Biochemist: The target is a C_GCAxxG_C_C family protein from a Candidatus Lokiarchaeota archaeon.

Target sequence: MNSLDSSQKDIFERFQEKIEELKNTLPPLGRTPGNSCAANTLDNILDVLNIKDSEKSYFHNLAIPFSGFGSYETRKGWKGPCGIVSGAIAAIGIIMGGQETTKKQDVPLVFTKALRFSDKFESKYGSLSCWDLCGHDLSKDYQTYVKDKVWENICHKMVLFAIEQVMKLTRKDLKTKWK

Starting minibinder sequence: SVEELLEALKGGSPAEKRELGMELFRKMQKGEVSEETGMEIIRSTSENTGNKEFIRILDEVDEEDEAEFEAQ

The two are predicted to dock like this:
Amino acid sequence: MNSLDSSQKDIFERFQEKIEELKNTLPPLGRTPGNSCAANTLDNILDVLNIKDSEKSYFHNLAIPFSGFGSYETRKGWKGPCGIVSGAIAAIGIIMGGQETTKKQDVPLVFTKALRFSDKFESKYGSLSCWDLCGHDLSKDYQTYVKDKVWENICHKMVLFAIEQVMKLTRKDLKTKWK
Amino acid sequence: SVEELLEALKGGSPAEKRELGMELFRKMQKGEVSEETGMEIIRSTSENTGNKEFIRILDEVDEEDEAEFEAQ
């Protein structure tokens, strides 16, 4: 076999390696307050796709505010969407588009994959809401969230599941549009 | 036609609605419908089958399409 390990591996092998890497590491130090769950989820998937560093920066910054979605229902606190879900859905859109703007006729297909992802995530964890999932209103309880290591004990596992589901939902696009 | 399938979807039994949904999403997967028609397929199927059955249809069409691709 004349393949290079990282550049010649099957993209599905690279996904599995990323999942195993994350299983064996604590969340990086960038999991301090203000590091986005959405950006973290998206970054790990983009690493598998070998996207250029300049483009990764754009996607990272785009994803940051989607972890703030939980405050959209301010009278309910962080009852809005989990940033991991938002990051995973963004990744689905990137994978399905490949290196081109998604054709208008294909946009509904992208929506169906986002719907399926959301259903599978909610079925496994019981909710799509940050507060419901992590047990904390981050608008008020952020210090307790950090102190109790909620990311390490609860949220990190959901990133692993999200990455796996993105791979499974986009298998055809990964094979045809990504190396 | 897609218009006929969409109309039939409104009145069928649960089993008939499932088969109609499958056919509609097969056409969408093959790129045989416009963006506007694709959005109507999503809206109408969700409304007429309910959330659980709608998701099952999406799952099965996608698995079917993947299996056909792998077989080529």

Every structure and binding outcome we discuss is computed rather than measured.

How should Met28→Trp + Ile42→Phe + Phe54→Val rank against the starting binder?

Structural biologist: Below it in predicted binding. Originally, binder Met28 and Ile42 rest on target Pro108, Ile42 also meets target Thr112, and Phe54 covers target Leu115. The variant cannot be placed reliably. Larger rings may crowd the proline, or valine may fall short of the leucine.

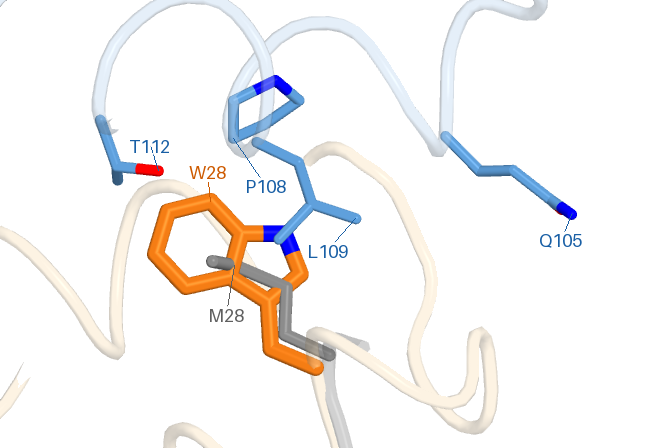
Met28→Trp, with the old side chain gray, the new one orange, and target Gln105, Pro108, Leu109 and Thr112 blue. In every panel, a dashed line is a polar contact in that particular model; the text counts only contacts that most of the models share.

Biochemist: Does Asp59→Leu + Asp65→Glu + Glu66→Asp improve binding?

Structural biologist: No, a regression is predicted. Binder Asp59 forms salt bridges with target Arg116 and Lys120, Asp65 pairs with target Lys172, and Glu66 lies against target Arg171. The new arrangement is uncertain, but leucine cannot form salt bridges, which plausibly contributes.

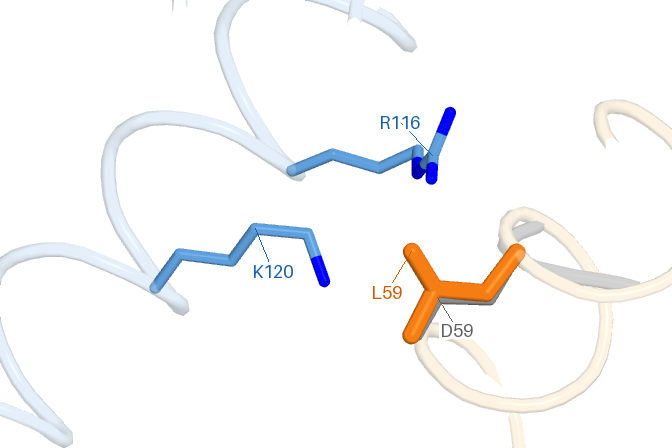
Asp59→Leu, laid onto the earlier design's pose, with target Arg116 and Lys120.

Biochemist: Would Glu35→Val + Gly38→Val + Asp62→Tyr bind better or worse?

Structural biologist: Worse, by prediction. Binder Glu35 sits against target Lys104 and Pro108, Gly38 grazes that proline, and Asp62 bridges to target Lys113 and Arg116. No dependable pose emerges, so lost charge pairing and crowding at the former glycine are only possible causes.

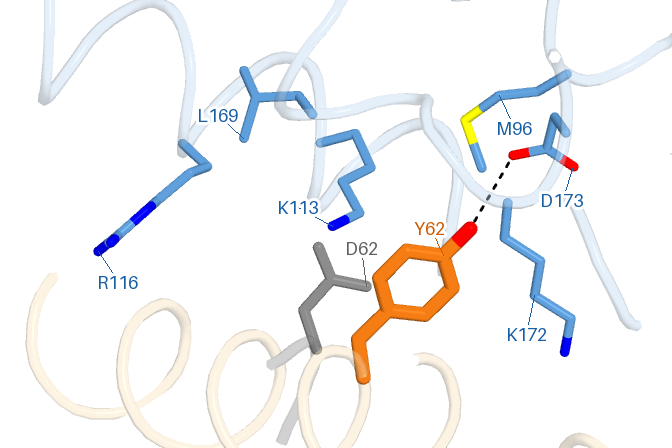
Asp62→Tyr among target residues including Lys113, Arg116 and Lys172.

Biochemist: Is Glu66→Asp alone expected to enhance or reduce affinity?

Structural biologist: It is expected to do neither, so the start remains the running best. Glutamate leans on target Arg171, while the shorter aspartate only brushes target Arg171 and Lys172. That suggests the glutamate's packing contributes little.

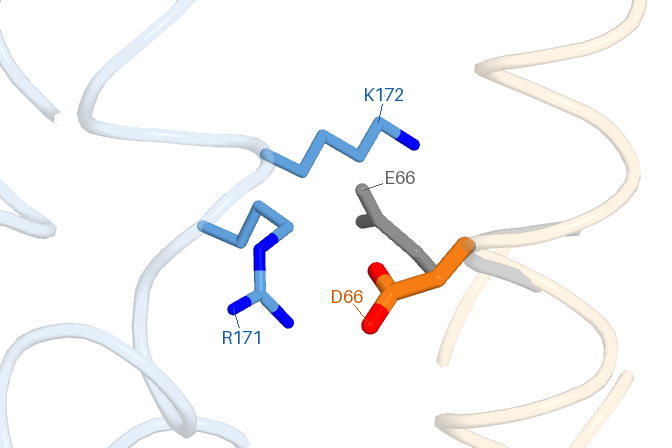
Glu66→Asp with target Arg171 and Lys172.

Biochemist: If Met28→Val were the only difference, would binding remain the same?

Structural biologist: No, it is predicted to increase, and this candidate becomes the running best. Both side chains, on the binder's second helix, contact target Pro108. A compact valine may do so with less flexibility to lose, though the contacts alone don't explain the gain.

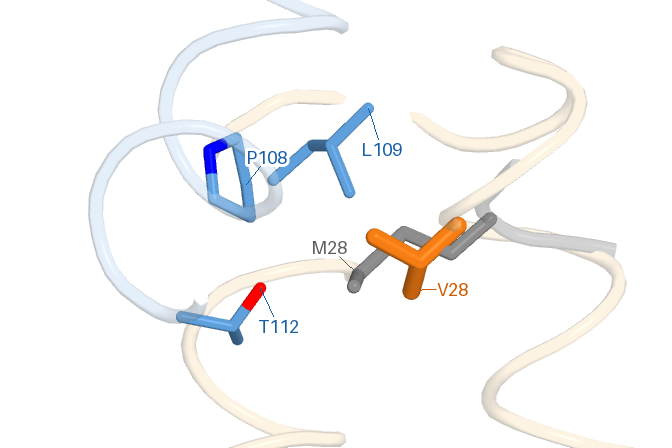
Met28→Val with target Pro108, Leu109 and Thr112.

Biochemist: Tell me what Phe69→Ile does to affinity.

Structural biologist: It lowers predicted affinity sharply. Phe69, near the end of the binder's fourth helix, nestles against target Lys172, Lys175 and Thr176. With isoleucine, the binder has no convincing placement. Lysines have long hydrocarbon stems, and a broad ring probably covers them better than a smaller, branched side chain.

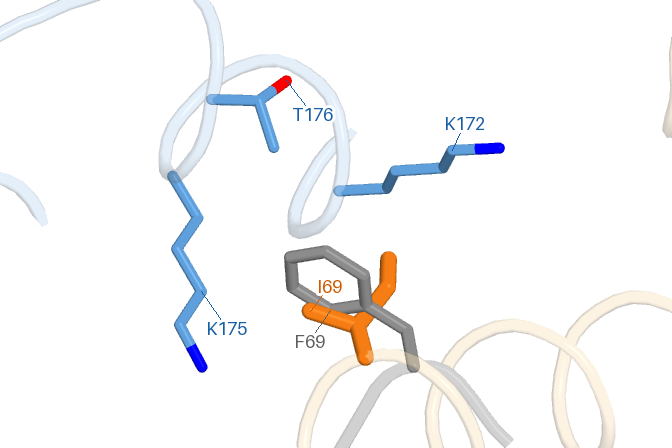
Phe69→Ile with target Lys172, Lys175 and Thr176.

Biochemist: Where does Phe25→Leu + Ile42→Val + Glu66→Tyr rank against the running best?

Structural biologist: Above it in predicted binding, so all three edits carry forward. Binder Leu25 gives up the phenylalanine's contact with target Thr112, while Val42 keeps that threonine but loses target Pro108. Binder Tyr66 lies along target Arg171 and Lys172 and hydrogen-bonds to Lys175.

Elsewhere, binder Glu63 gains a salt bridge to target Arg171, and binder Val28 picks up target Leu109 as binder Gln29 stops packing there. The tyrosine looks helpful, but this candidate doesn't isolate it.

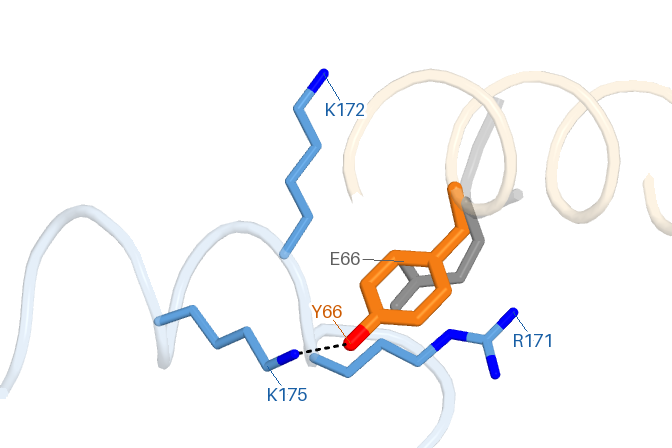
Glu66→Tyr with target Arg171, Lys172 and Lys175.

Biochemist: Is Gln29→Met + Asp62→Glu + Glu63→Asp an improvement?

Structural biologist: No, it is a large predicted regression. Binder Met29 settles on target Leu109, which glutamine only skims. Binder Glu62 retains the bridges to target Lys113 and Arg116, and Asp63 still pairs with target Arg171. However, binder Phe54 loses target Leu115. Changing the acids' lengths might shift the fourth helix, but the contacts hardly account for so large a drop.

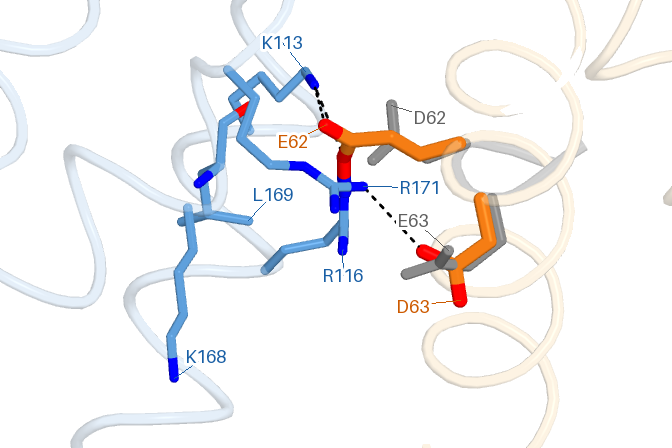
Asp62→Glu + Glu63→Asp among target residues including Lys113, Arg116 and Arg171.

Biochemist: Would Val42→Ile + Ser46→Lys + Lys52→Asp bind better or worse?

Structural biologist: Better, as modelled, making it the running best. Binder Ile42 regains target Pro108 while keeping Thr112. Neither serine nor lysine at binder position 46 holds a lasting target contact. Binder Asp52 replaces an unengaged lysine and sits near target Asp119, where like charges should repel. The contacts leave the source of the gain unclear.

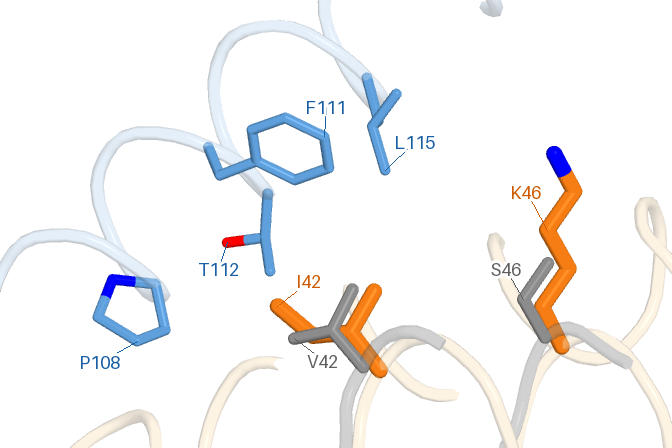
Val42→Ile + Ser46→Lys with target Pro108, Phe111, Thr112 and Leu115.

Biochemist: Should Leu58→Tyr + Tyr66→Gln + Phe69→Glu enhance or reduce affinity?

Structural biologist: It is expected to reduce it greatly. Binder Leu58 fits against target Thr112 and Arg116, while binder Tyr66 and Phe69 together cover target Arg171, Lys172, Lys175 and Thr176. The variant's pose is unresolved. Removing both rings probably strips away useful packing, and tyrosine may be too bulky for the leucine's place.

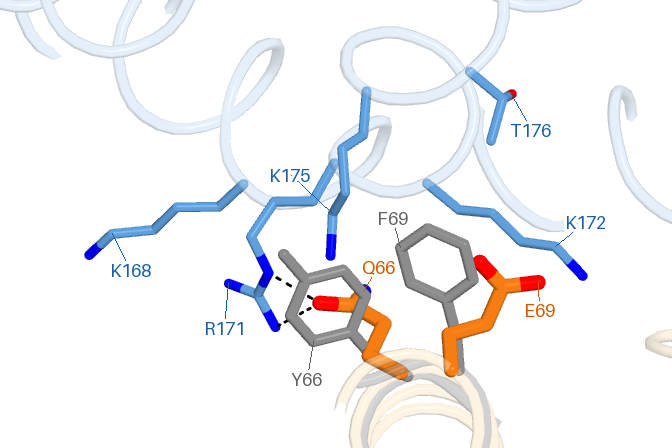
Tyr66→Gln + Phe69→Glu with target Lys168, Arg171, Lys172, Lys175 and Thr176.

Biochemist: With Ile42→Val as the only difference, would binding stay the same?

Structural biologist: Yes, about the same in the prediction, and the running best keeps Ile42. Valine again holds target Thr112 and loses Pro108, while binder Ile55 gains contact with target Arg116. So the earlier gain probably owes more to Ser46→Lys, Lys52→Asp or both than to restoring isoleucine.

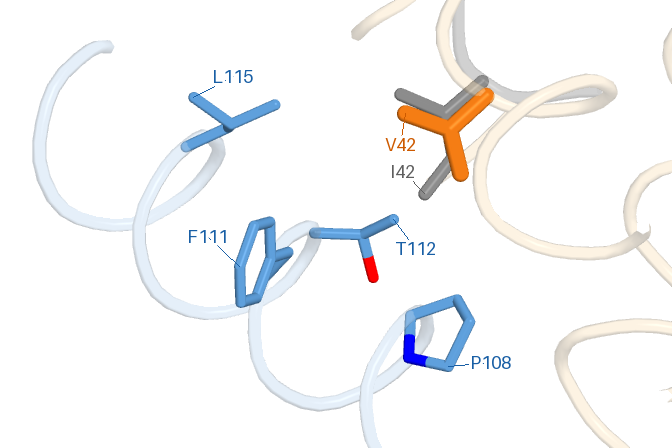
Ile42→Val with target Pro108, Phe111, Thr112 and Leu115.

Biochemist: Tell me how Arg43→Phe affects affinity.

Structural biologist: It lowers the computed affinity. Neither residue, on the binder's third helix, consistently touches the target, so contacts offer no explanation. An effect on the binder's own fold is conceivable.

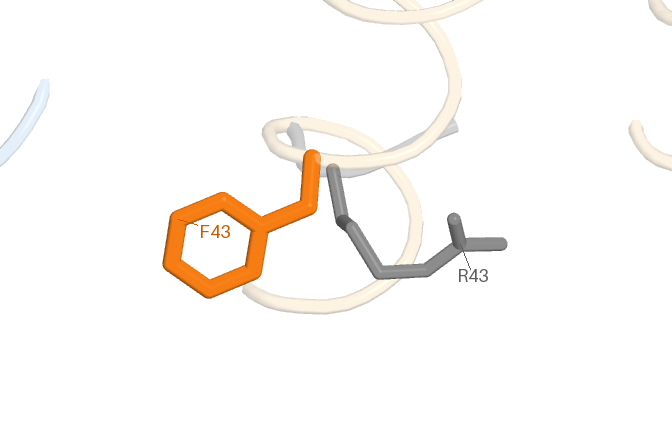
Arg43→Phe, with no target residue close enough to be drawn.

Biochemist: How should Glu35→Lys + Ile55→Thr + Phe69→Asn rank?

Structural biologist: Far below the running best in predicted binding. Beforehand, binder Glu35 meets target Lys104 and Val107, Ile55 rests on target Asp119, and Phe69 covers target Lys172, Lys175 and Thr176. The new contacts cannot be assigned with confidence. Losing the ring fits the Phe69→Ile result, although a positive charge beside target Lys104, or the smaller threonine, could also hurt.

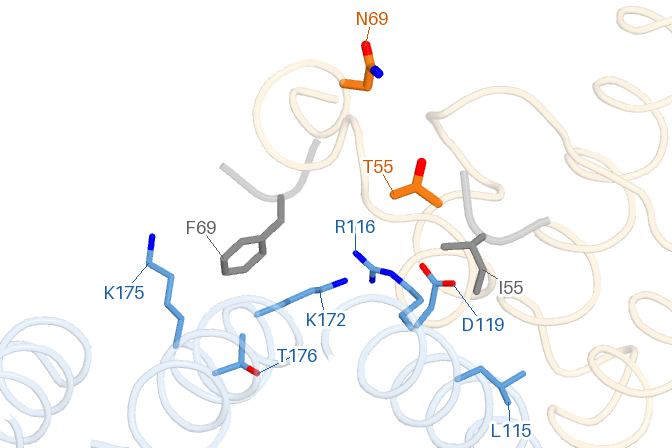
Phe69→Asn + Ile55→Thr, laid onto the earlier design's pose, with target residues including Asp119, Lys172, Lys175 and Thr176.

Biochemist: Does Tyr66→Glu represent an improvement?

Structural biologist: No, predicted binding regresses. Tyrosine spans target Arg171, Lys172 and Lys175, whereas glutamate scarcely reaches Arg171. Binder Glu63 also loses its bridge to that arginine. This isolates the tyrosine's value and suggests that aromatic packing serves better here than an opposite charge.

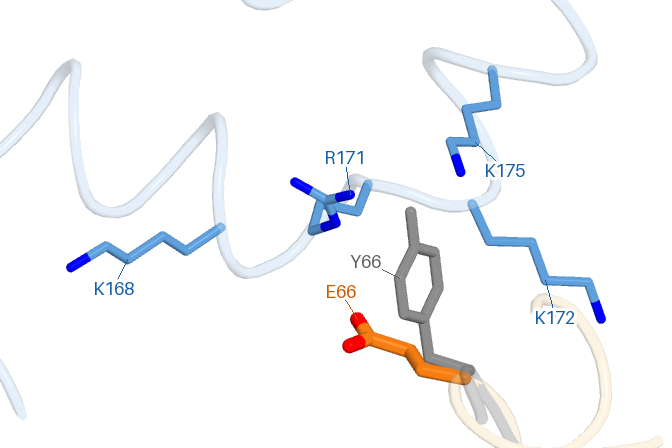
Tyr66→Glu with target Lys168, Arg171, Lys172 and Lys175.

Biochemist: Would Tyr66→Gln bind better or worse than the running best?

Structural biologist: Far worse, according to the prediction. Glutamine stays against target Arg171 but loses Lys172 and Lys175, and the bridge from binder Glu63 disappears again. The ring may support that neighbouring pair. Packing doesn't explain why the drop exceeds glutamate's, though glutamine's lack of negative charge might.

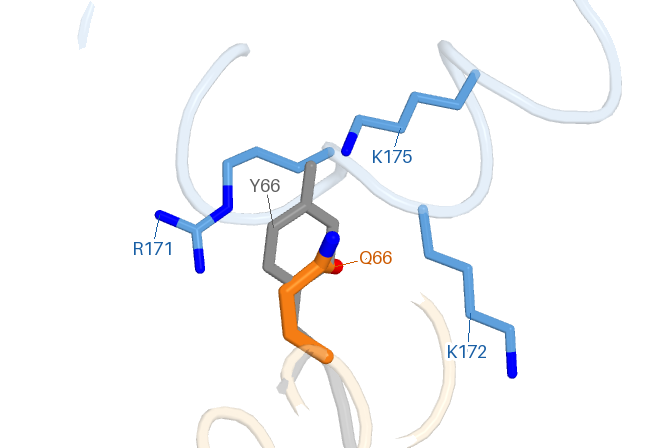
Tyr66→Gln with target Arg171, Lys172 and Lys175.

Biochemist: Is Met39→Ile + Phe54→Leu + Asp59→His expected to enhance or reduce affinity?

Structural biologist: It is expected to reduce it. Binder Ile39 keeps target Phe111 but loses Pro108, and binder Leu54 no longer holds target Leu115. Binder His59 offers a hydrogen bond to target Arg116 in place of salt bridges to Arg116 and Lys120. Any of these losses could contribute.

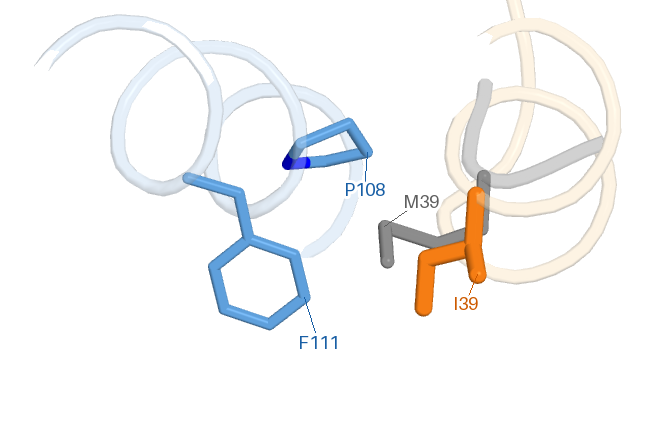
Met39→Ile with target Pro108 and Phe111.

Biochemist: Which design is best overall?

Structural biologist: The one carrying Phe25→Leu + Met28→Val + Ser46→Lys + Lys52→Asp + Glu66→Tyr. It has a confidently modelled interface and is predicted to bind far better than the start.

Its sequence: SVEELLEALKGGSPAEKRELGMELLRKVQKGEVSEETGMEIIRSTKENTGNDEFIRILDEVDEEDYAEFEAQ

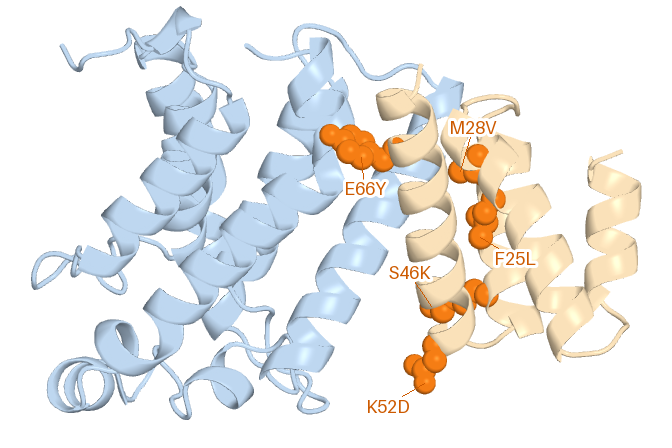
The whole final complex, with the target pale blue, the binder pale orange, and side chains that differ from the start as orange spheres.

Biochemist: What does this target want from a binder?

Structural biologist: The predictions favor aromatic rings over the target's Arg171, Lys172, Lys175 and Thr176 patch, with single edits supporting both binder Tyr66 and Phe69. Around target Pro108 and Thr112, they favor compact hydrophobic groups: valine at binder position 28, and isoleucine or valine at 42.

Binder Met39, Phe54, Ile55 and Leu58 extend the packing, while binder Asp59, Asp62, Glu63, Asp65 and Glu70 pair with the target's lysines and arginines, though none of these is tested alone. Binder Arg43 and the Lys46 and Asp52 combination also appear worth keeping, for reasons the contacts don't reveal.

The predictions argue against replacing either of the rings at binder positions 66 and 69 with the smaller side chains tried. More tentatively, since those edits come in groups, they discourage adding bulk near target Pro108, shrinking binder Phe54, removing the acids at binder positions 59 and 62, or changing the lengths of the bridging acids.